The starting design was a helical minibinder modelled against ribosome-binding factor A from Hyphomicrobiales.

Target: MTRPTTSAPSQRMLRVGEQVRGAITQVLQRGEVREPVLEKTVLAISEVRMSPDLKVATAYVSPLGVADHDTIIDLLNKHAKYIRGRVGPLLRQLKYMPEIRFKDDTSFDNYKKIDDLLKSPEVQRDLGPDTDDTQS

Starting binder: MSESEEERIAYLLALAEARYQVKKHLRRIEVYAREIEEGDVDFEELEDSIDENIEEAREAYEQFKDLPPEAARILARIIAAFEALRRRARRRAQ

Predicted complex (target, then binder):
């Protein structure tokens, strides 16, 4: 597998991930998972990344106001098949209902990391040279 | 239960939503940049799509500009990045 074909997700992978994120959020907000710890915890789904074949959805979770993220993630994964079943009716437009996996969102714990990503050479090269945006 | 706790939960939810908006738009910037470089797209439709994202990012900026100051700064840079991509798409459409 060549690096250029996997350096960025496809538009379809992004759109499906956004749809799955919304559906998971709705199921969790409705309290459909009968787990007292999950029902009491404010859970934000910060991103859903799809596999290229759209068969696996990885949901990145921010458990708000709790220190023990690992327990929350373990409980979510324990109920993943149940959550998938509750999410399915919200995602009928998909040809395949993906398997759902949960991970702790540690990659964006502060906005400095995000700001550094925006300044990276890869992003700046893709944006083009705006310092001399002259009409050539 | 308590009004103070409800306000804290609402603040944490707003922070989480701001983070989602930032991550969503960063991913979209990456895809648009690739599509412009590869050139296998309708650039007029791409420009229109980027315009919609600029509107969404501006709405997110207005919604969250008073909460975490870092989020507002990052959203402003996201808007600038989309505007740069729109200019590139517009040039490629001609």
């Amino acid at each position: 597998m060549t690096r250029p074909t996997t350096s960025a997700p496809s538009q379809r992978m992004l759109r499906v991930g956004e749809q799955v994120r919304g559906a998971i959020t709705q199921v969790l907000q409705r309290g459909e998972v009968r787990e007292p710890v999950l029902e009491k915890t404010v859970l934000a789904i910060s991103e859903v990344r799809m596999s290229p074949d759209l068969k696996v959805a990885t949901a990145y979770v921010s458990p708000l106001g709790v220190a023990d993220h690992d327990t929350i993630i373990d409980l979510l994964n324990k109920h993943a098949k149940y959550i998938r079943g509750r999410v399915g009716p919200l995602l009928r437009q998909l040809k395949y209902m993906p398997e759902i996996r949960f991970k702790d969102d540690t990659s964006f714990d502060n906005y400095k990391k995000i700001d550094d990503l925006l300044k990276s050479p890869e992003v700046q090269r893709d944006l083009g040279p705006d310092t001399d945006d002259t009409q050539s | 239960m308590s009004e103070s706790e409800e306000e804290r939960i609402a603040y944490l939810l707003a922070l989480a939503e701001a983070r989602y908006q930032v991550k969503k738009h960063l991913r979209r910037i990456e895809v648009y940049a690739r599509e412009i470089e590869e050139g296998d797209v309708d650039f007029e439709e791409l420009e229109d799509s980027i315009d919609e994202n600029i509107e969404e990012a501006r709405e997110a900026y207005e919604q969250f500009k008073d909460l975490p100051p870092e989020a507002a700064r990052i959203l402003a840079r996201i808007i600038a990045a989309f505007e740069a991509l729109r200019r590139r798409a517009r040039r490629r459409a001609q």

Binder helix 1 lay across the target's strands and the helix bearing its Gln11, Leu14, Glu18 and Arg21. Binder helix 3 followed the target's C-terminal stretch from Tyr111 to Asp130. All structures were computed, and every outcome rests on how those predicted interfaces were rated, with nothing measured. Below, residues belong to the binder unless assigned to the target.

The first variant, p.Arg87Glu, likely disfavored complex formation. Arg87 in helix 3 had formed a salt bridge with target Asp130. The variant could not be placed reliably, but facing one acid with another plausibly introduced repulsion.

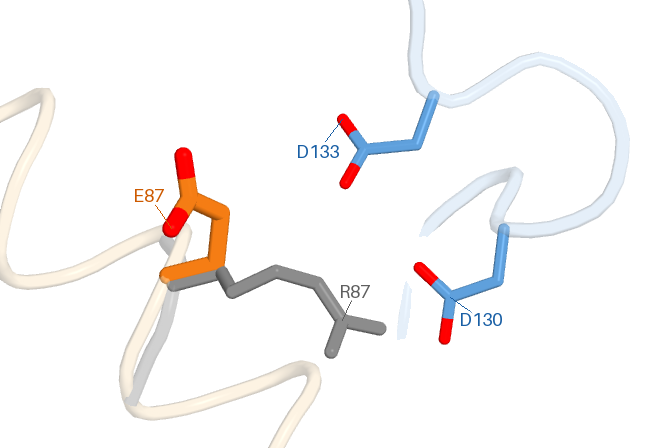
p.Arg87Glu overlaid on the earlier pose near target Asp130 and Asp133, with the old side chain gray, the new one orange and target residues blue. These views use one predicted model apiece and draw its polar contacts as dashes; the description keeps to bonds found in a majority of the models.

Checked p.Leu12Ile in silico; it looked like a downgrade. Leu12 in helix 1 had rested against target Leu64. Isoleucine branches nearer the backbone and may have fitted less well, though the new pose was too uncertain to tell.

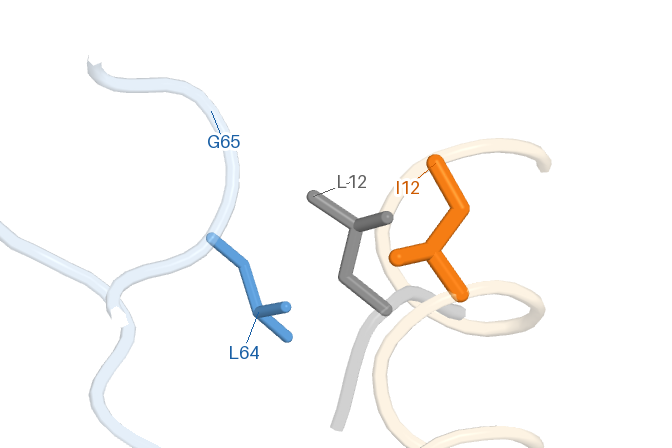
p.Leu12Ile beside target Leu64 and Gly65.

When p.Lys23Arg was applied, predicted binding stayed flat. Lys23 in helix 1 had bridged target Glu47 and Asp105 and touched target Ser46 and Phe108. Keeping the positive charge may have sufficed, but no dependable pose emerged.

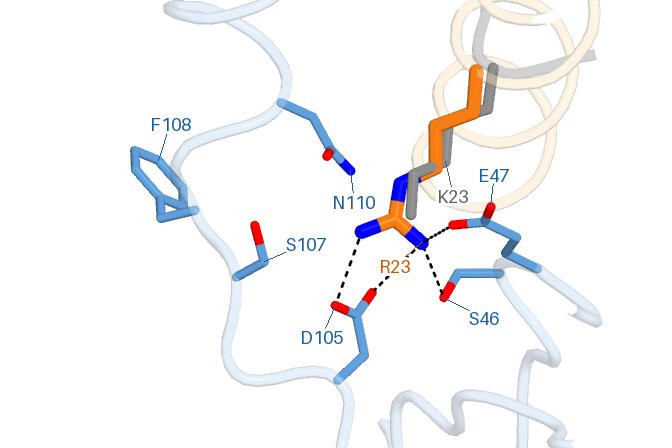
p.Lys23Arg among target Ser46, Glu47, Asp105 and Phe108.

Entry for p.Glu35Thr: a predicted regression from the best design so far, still the starting one. Glu35 in helix 1 had hydrogen-bonded to target Gln11. Threonine was perhaps too short to reach, although its placement remained unresolved.

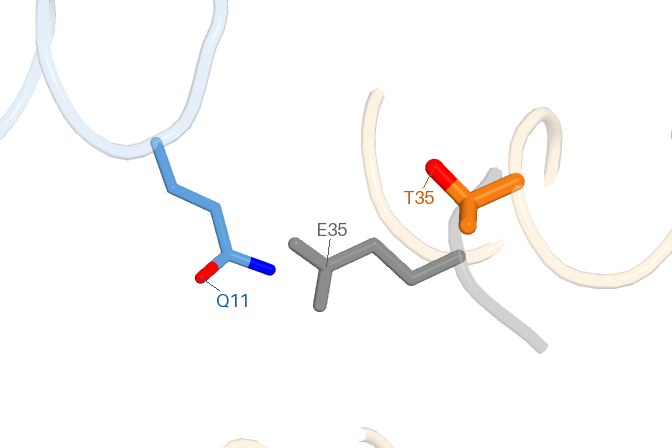
p.Glu35Thr near target Gln11.

With p.Arg28Tyr, the modelled hold on the target tightened greatly. Arg28 in helix 1 had paired with target Glu18 but sat close to the like-charged target Arg15. Tyrosine hydrogen-bonded to target Glu18 and lay against target Leu14, apparently trading repulsion for packing. Ser49 in helix 2 also gained a hydrogen bond to target Gln11. The mutation was kept.

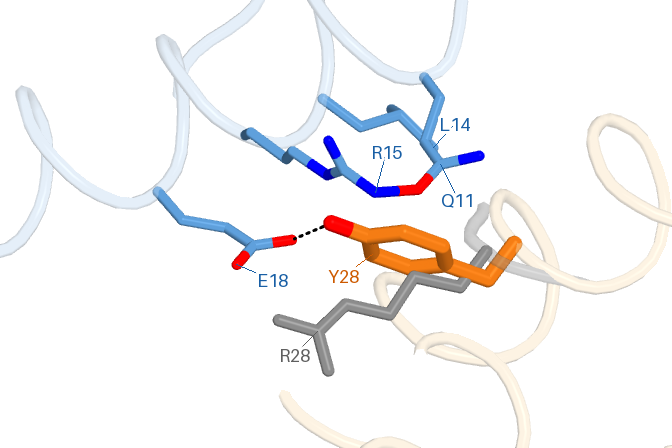
p.Arg28Tyr among target Gln11, Leu14, Arg15 and Glu18.

Next, p.Ile9Arg likely favored complex formation. Both side chains, early in helix 1, touched target Val42, so the local contact explained little. Nearby, Arg8 gained a hydrogen bond to the target's Gly65 backbone, and Leu12 and Leu15 gained nonpolar contacts, while Glu17 lost its salt bridge to target Arg21. Arg9 was carried forward.

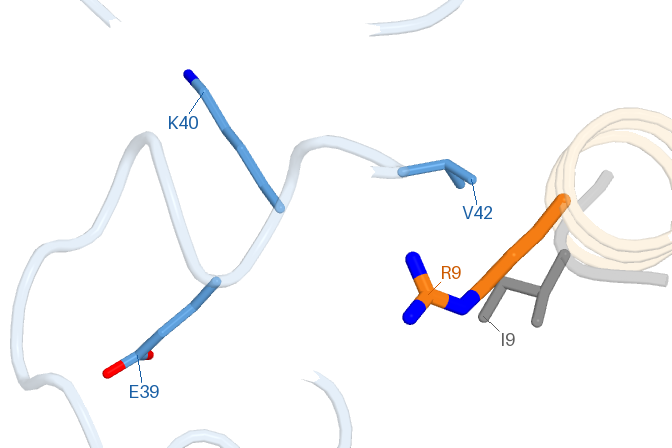
p.Ile9Arg near target Glu39, Lys40 and Val42, with the old binder overlaid on the new pose.

Checked p.Val31Thr with p.Asn53Lys in silico; the pair looked like an upgrade. Val31 in helix 1 had leaned on target Pro9, whereas threonine hydrogen-bonded to that residue's backbone and touched target Ser10 and Gln11. Lys53 in helix 2 grazed target Glu18, where asparagine had made no lasting contact. Salt bridges formed from Glu17 to target Arg21 and from Lys24 to target Glu18, while the recent gains at Arg8, Leu12 and Leu15 disappeared. Both mutations were kept, their contributions unseparated.

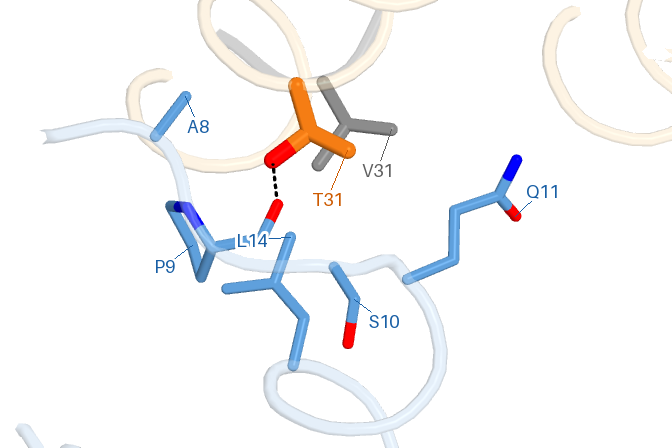
p.Val31Thr beside target Pro9, Ser10 and Gln11.

When p.Ser49Asn was applied, expected binding held level. Both small polar residues hydrogen-bonded from helix 2 to target Gln11, which probably made them interchangeable. Ser49 stayed.

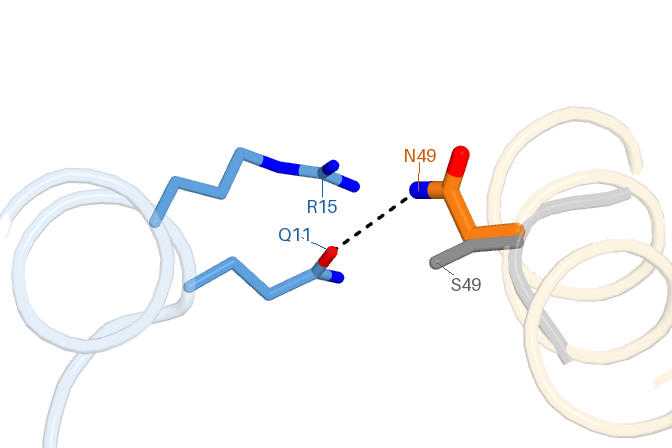
p.Ser49Asn near target Gln11 and Arg15.

Entry for p.Glu44Ala, p.Ala72Gly and p.Ile74Asp: no real predicted change from the best design so far. Positions 44 and 72 made no persistent target contact before or after. In helix 3, Ile74 had touched target Asp115, while aspartate only brushed target Tyr111. A new salt bridge from Arg88 to target Asp126 may have compensated. None was retained.

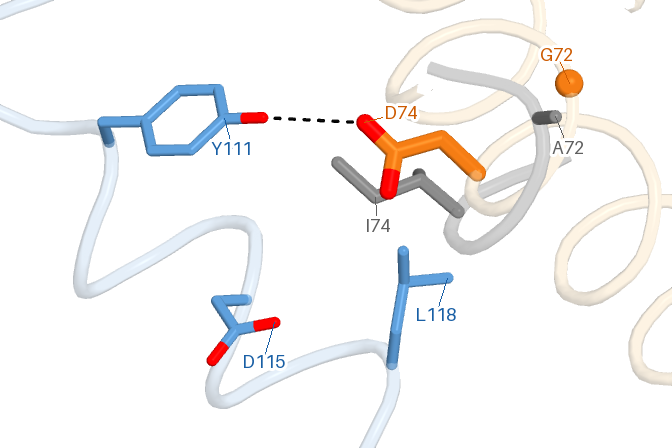
p.Ile74Asp and p.Ala72Gly, with target Tyr111, Asp115 and Leu118.

With p.Tyr20Arg, p.Arg77Lys and p.Leu85Met, the modelled hold loosened. Tyr20 in helix 1 had lain against target Arg21 and Ser46; arginine kept those contacts but put like charges together. Lys77 preserved the salt bridge to target Asp115, while Met85 gave up leucine's contact with target Leu127. The Glu17 and Lys24 salt bridges also vanished. Repulsion at position 20 was a plausible cause, though not isolated.

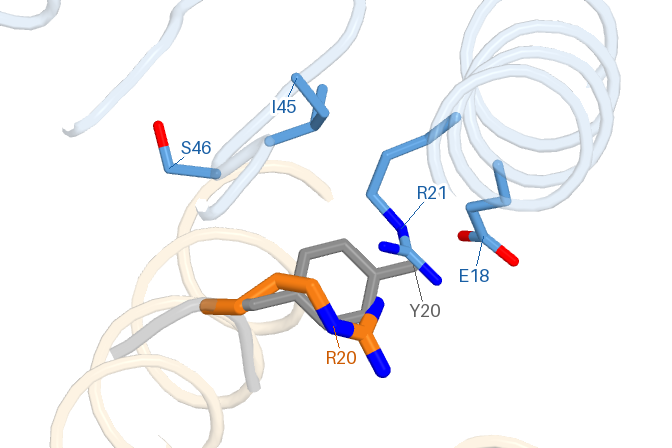
p.Tyr20Arg near target Glu18, Arg21 and Ser46.

Together, p.Lys23Arg, p.Lys24Arg and p.Thr31Ser likely disfavored complex formation strongly. Arg23 kept its bonds to target Asp105 and Ser107 but lost target Glu47. Arg24 still paired with target Glu18. Ser31 kept the bond to the target's Pro9 backbone and added one to target Gln11, but lacked threonine's packing. These modest shifts did not fully explain so large a drop, especially as p.Lys23Arg alone had appeared neutral in the starting design.

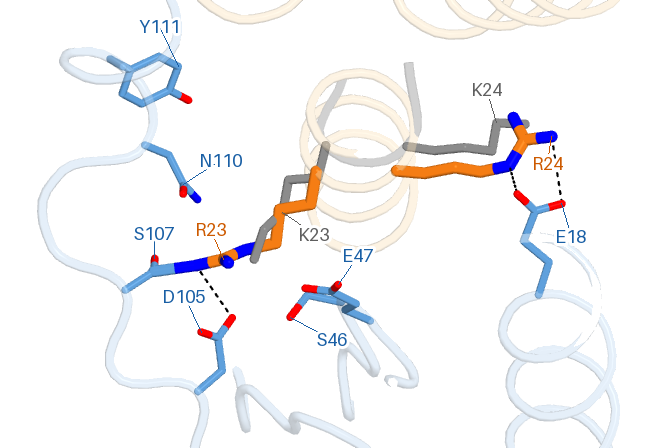
p.Lys23Arg and p.Lys24Arg with target Glu18, Glu47, Asp105 and Ser107.

Checked p.Glu17Gln in silico; it looked like a wash. The helix 1 salt bridge to target Arg21 dwindled to a faint touch, and Lys24 lost its bridge to target Glu18, suggesting that neither was essential here. Glu17 stayed.

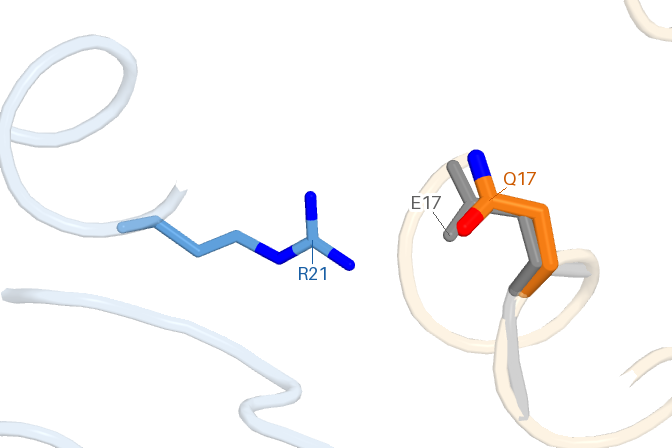
p.Glu17Gln beside target Arg21.

When p.Asp48Arg and p.Ser49Asn were applied, predicted binding was essentially unmoved. Position 48 in helix 2 did not engage the target with either charge, and Asn49 again preserved the hydrogen bond to target Gln11. The pair was set aside.

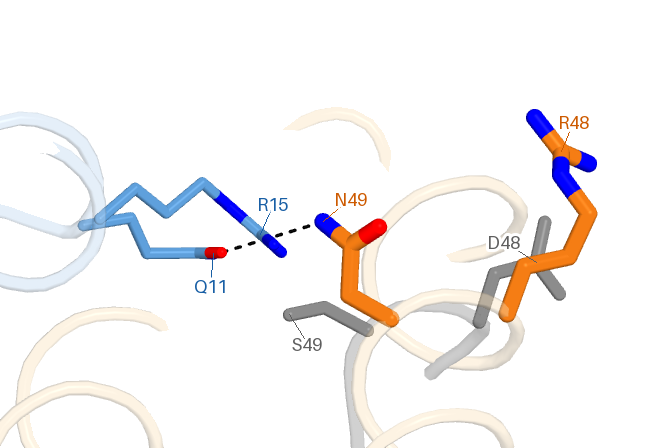
p.Ser49Asn and p.Asp48Arg, with target Gln11 and Arg15.

Entry for p.Tyr28His, p.Ile74Ser and p.Ala84Ser: a large predicted regression. Like tyrosine, His28 contacted target Leu14 and Glu18, and it added a hydrogen bond to target Gln11, while Glu35 lost its own. Ser74 only skimmed the target where isoleucine had met its Asp115. Ser84 turned a faint contact into hydrogen bonds with the target's Asp126 and Leu127 backbone. The new bonds apparently could not offset smaller side chains at 28 and 74, but no single mutation could be blamed.

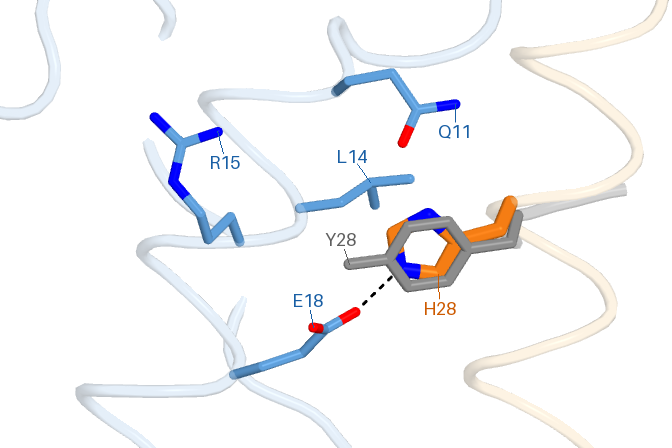
p.Tyr28His among target Gln11, Leu14, Arg15 and Glu18.

With p.Glu17Val and p.Arg27Tyr, the expected hold loosened sharply. Glu17 had paired with target Arg21. Arg27, also in helix 1, had bridged target Glu47 and rested against target Pro9, Leu14 and Arg49. Since glutamine had been tolerated at 17, suspicion fell on losing Arg27, but valine was never tried alone and the variant yielded no trustworthy pose.

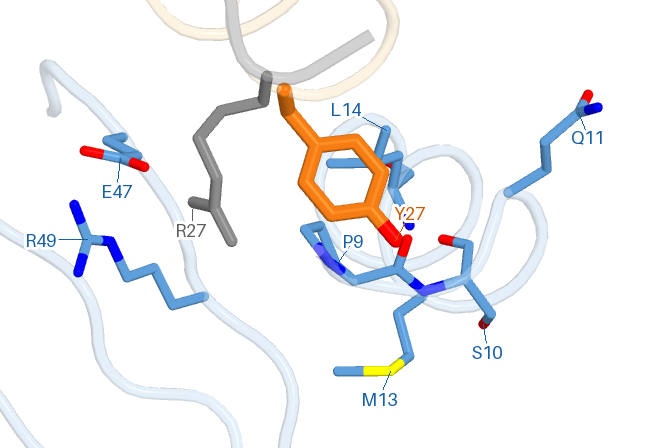
p.Arg27Tyr overlaid on the earlier pose near target Pro9, Leu14, Glu47 and Arg49.

The pair p.Ile74Lys and p.Ala81Tyr likely left complex formation unaffected. Position 74 shifted its contact from target Asp115 to target Tyr111. Ala81 had scarcely reached target Leu118 and Leu127; tyrosine nestled against both and target Val123, and hydrogen-bonded to target Gln124 and the target's Leu118 backbone. Why this brought no net gain was unclear. Neither was kept.

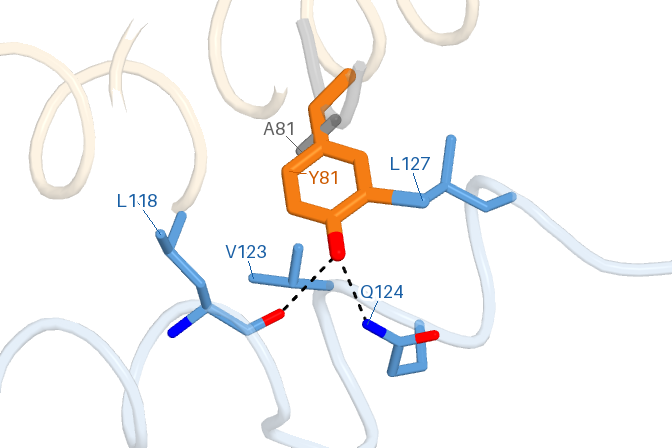
p.Ala81Tyr among target Leu118, Val123, Gln124 and Leu127.

Checked p.Tyr20Ser, p.Asp48Arg and p.Phe82Leu in silico; the set looked like an upgrade. Where tyrosine had simply rested against target Arg21 and Ser46, serine hydrogen-bonded to the former and to the latter's backbone. Tyr28 gained a bond to the target's Arg15 backbone. Positions 48 and 82 made no sustained target contact in either form, so Ser20 was the likeliest contributor, although it was not isolated. All three were kept.

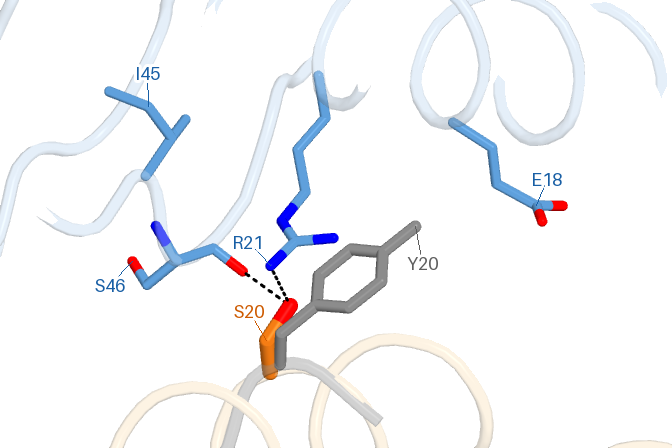
p.Tyr20Ser near target Arg21, Ile45 and Ser46.

This last variant was the best overall, with a confidently modelled interface and predicted binding far better than the start's. It carried p.Ile9Arg, p.Tyr20Ser, p.Arg28Tyr, p.Val31Thr, p.Asp48Arg, p.Asn53Lys and p.Phe82Leu.

Final binder: MSESEEERRAYLLALAEARSQVKKHLRYIETYAREIEEGDVDFEELERSIDEKIEEAREAYEQFKDLPPEAARILARIIAALEALRRRARRRAQ

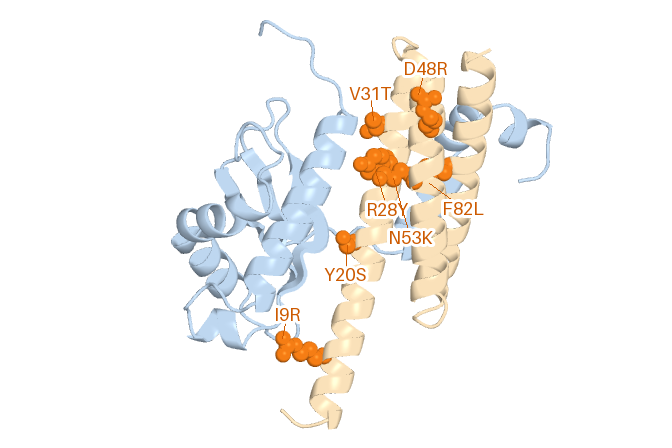
The final complex, with the target pale blue, the binder pale orange and side chains that differ from the start as orange spheres.

The predictions favored an interface carried by helix 1. The clearest preference was tyrosine at 28, offering a ring to target Leu14 and a hydrogen bond to target Glu18. Arg9 was preferred to isoleucine beside target Val42, and Glu35 to threonine at target Gln11. Lys23 and Arg27 supplied positive charge to the target's acidic Glu47 and Asp105 patch. Small hydroxyl side chains, Ser20 and Thr31, reached target backbone, though both arrived alongside other mutations. In support, helix 2 offered a small polar residue at 49 to target Gln11 and Lys53 to target Glu18, while helix 3 set Arg77 against target Asp115.

The models argued against arginine at 28 beside target Arg15 and, less certainly, at 20 beside target Arg21. Glu87 and Ile12 were disfavored in the starting design, although neither position featured in the final interface. Combinations that shrank Tyr28, shrank Thr31 or replaced Arg27 fared worst, and enlarging the helix 3 contact at 81, alongside Lys74, brought no predicted benefit.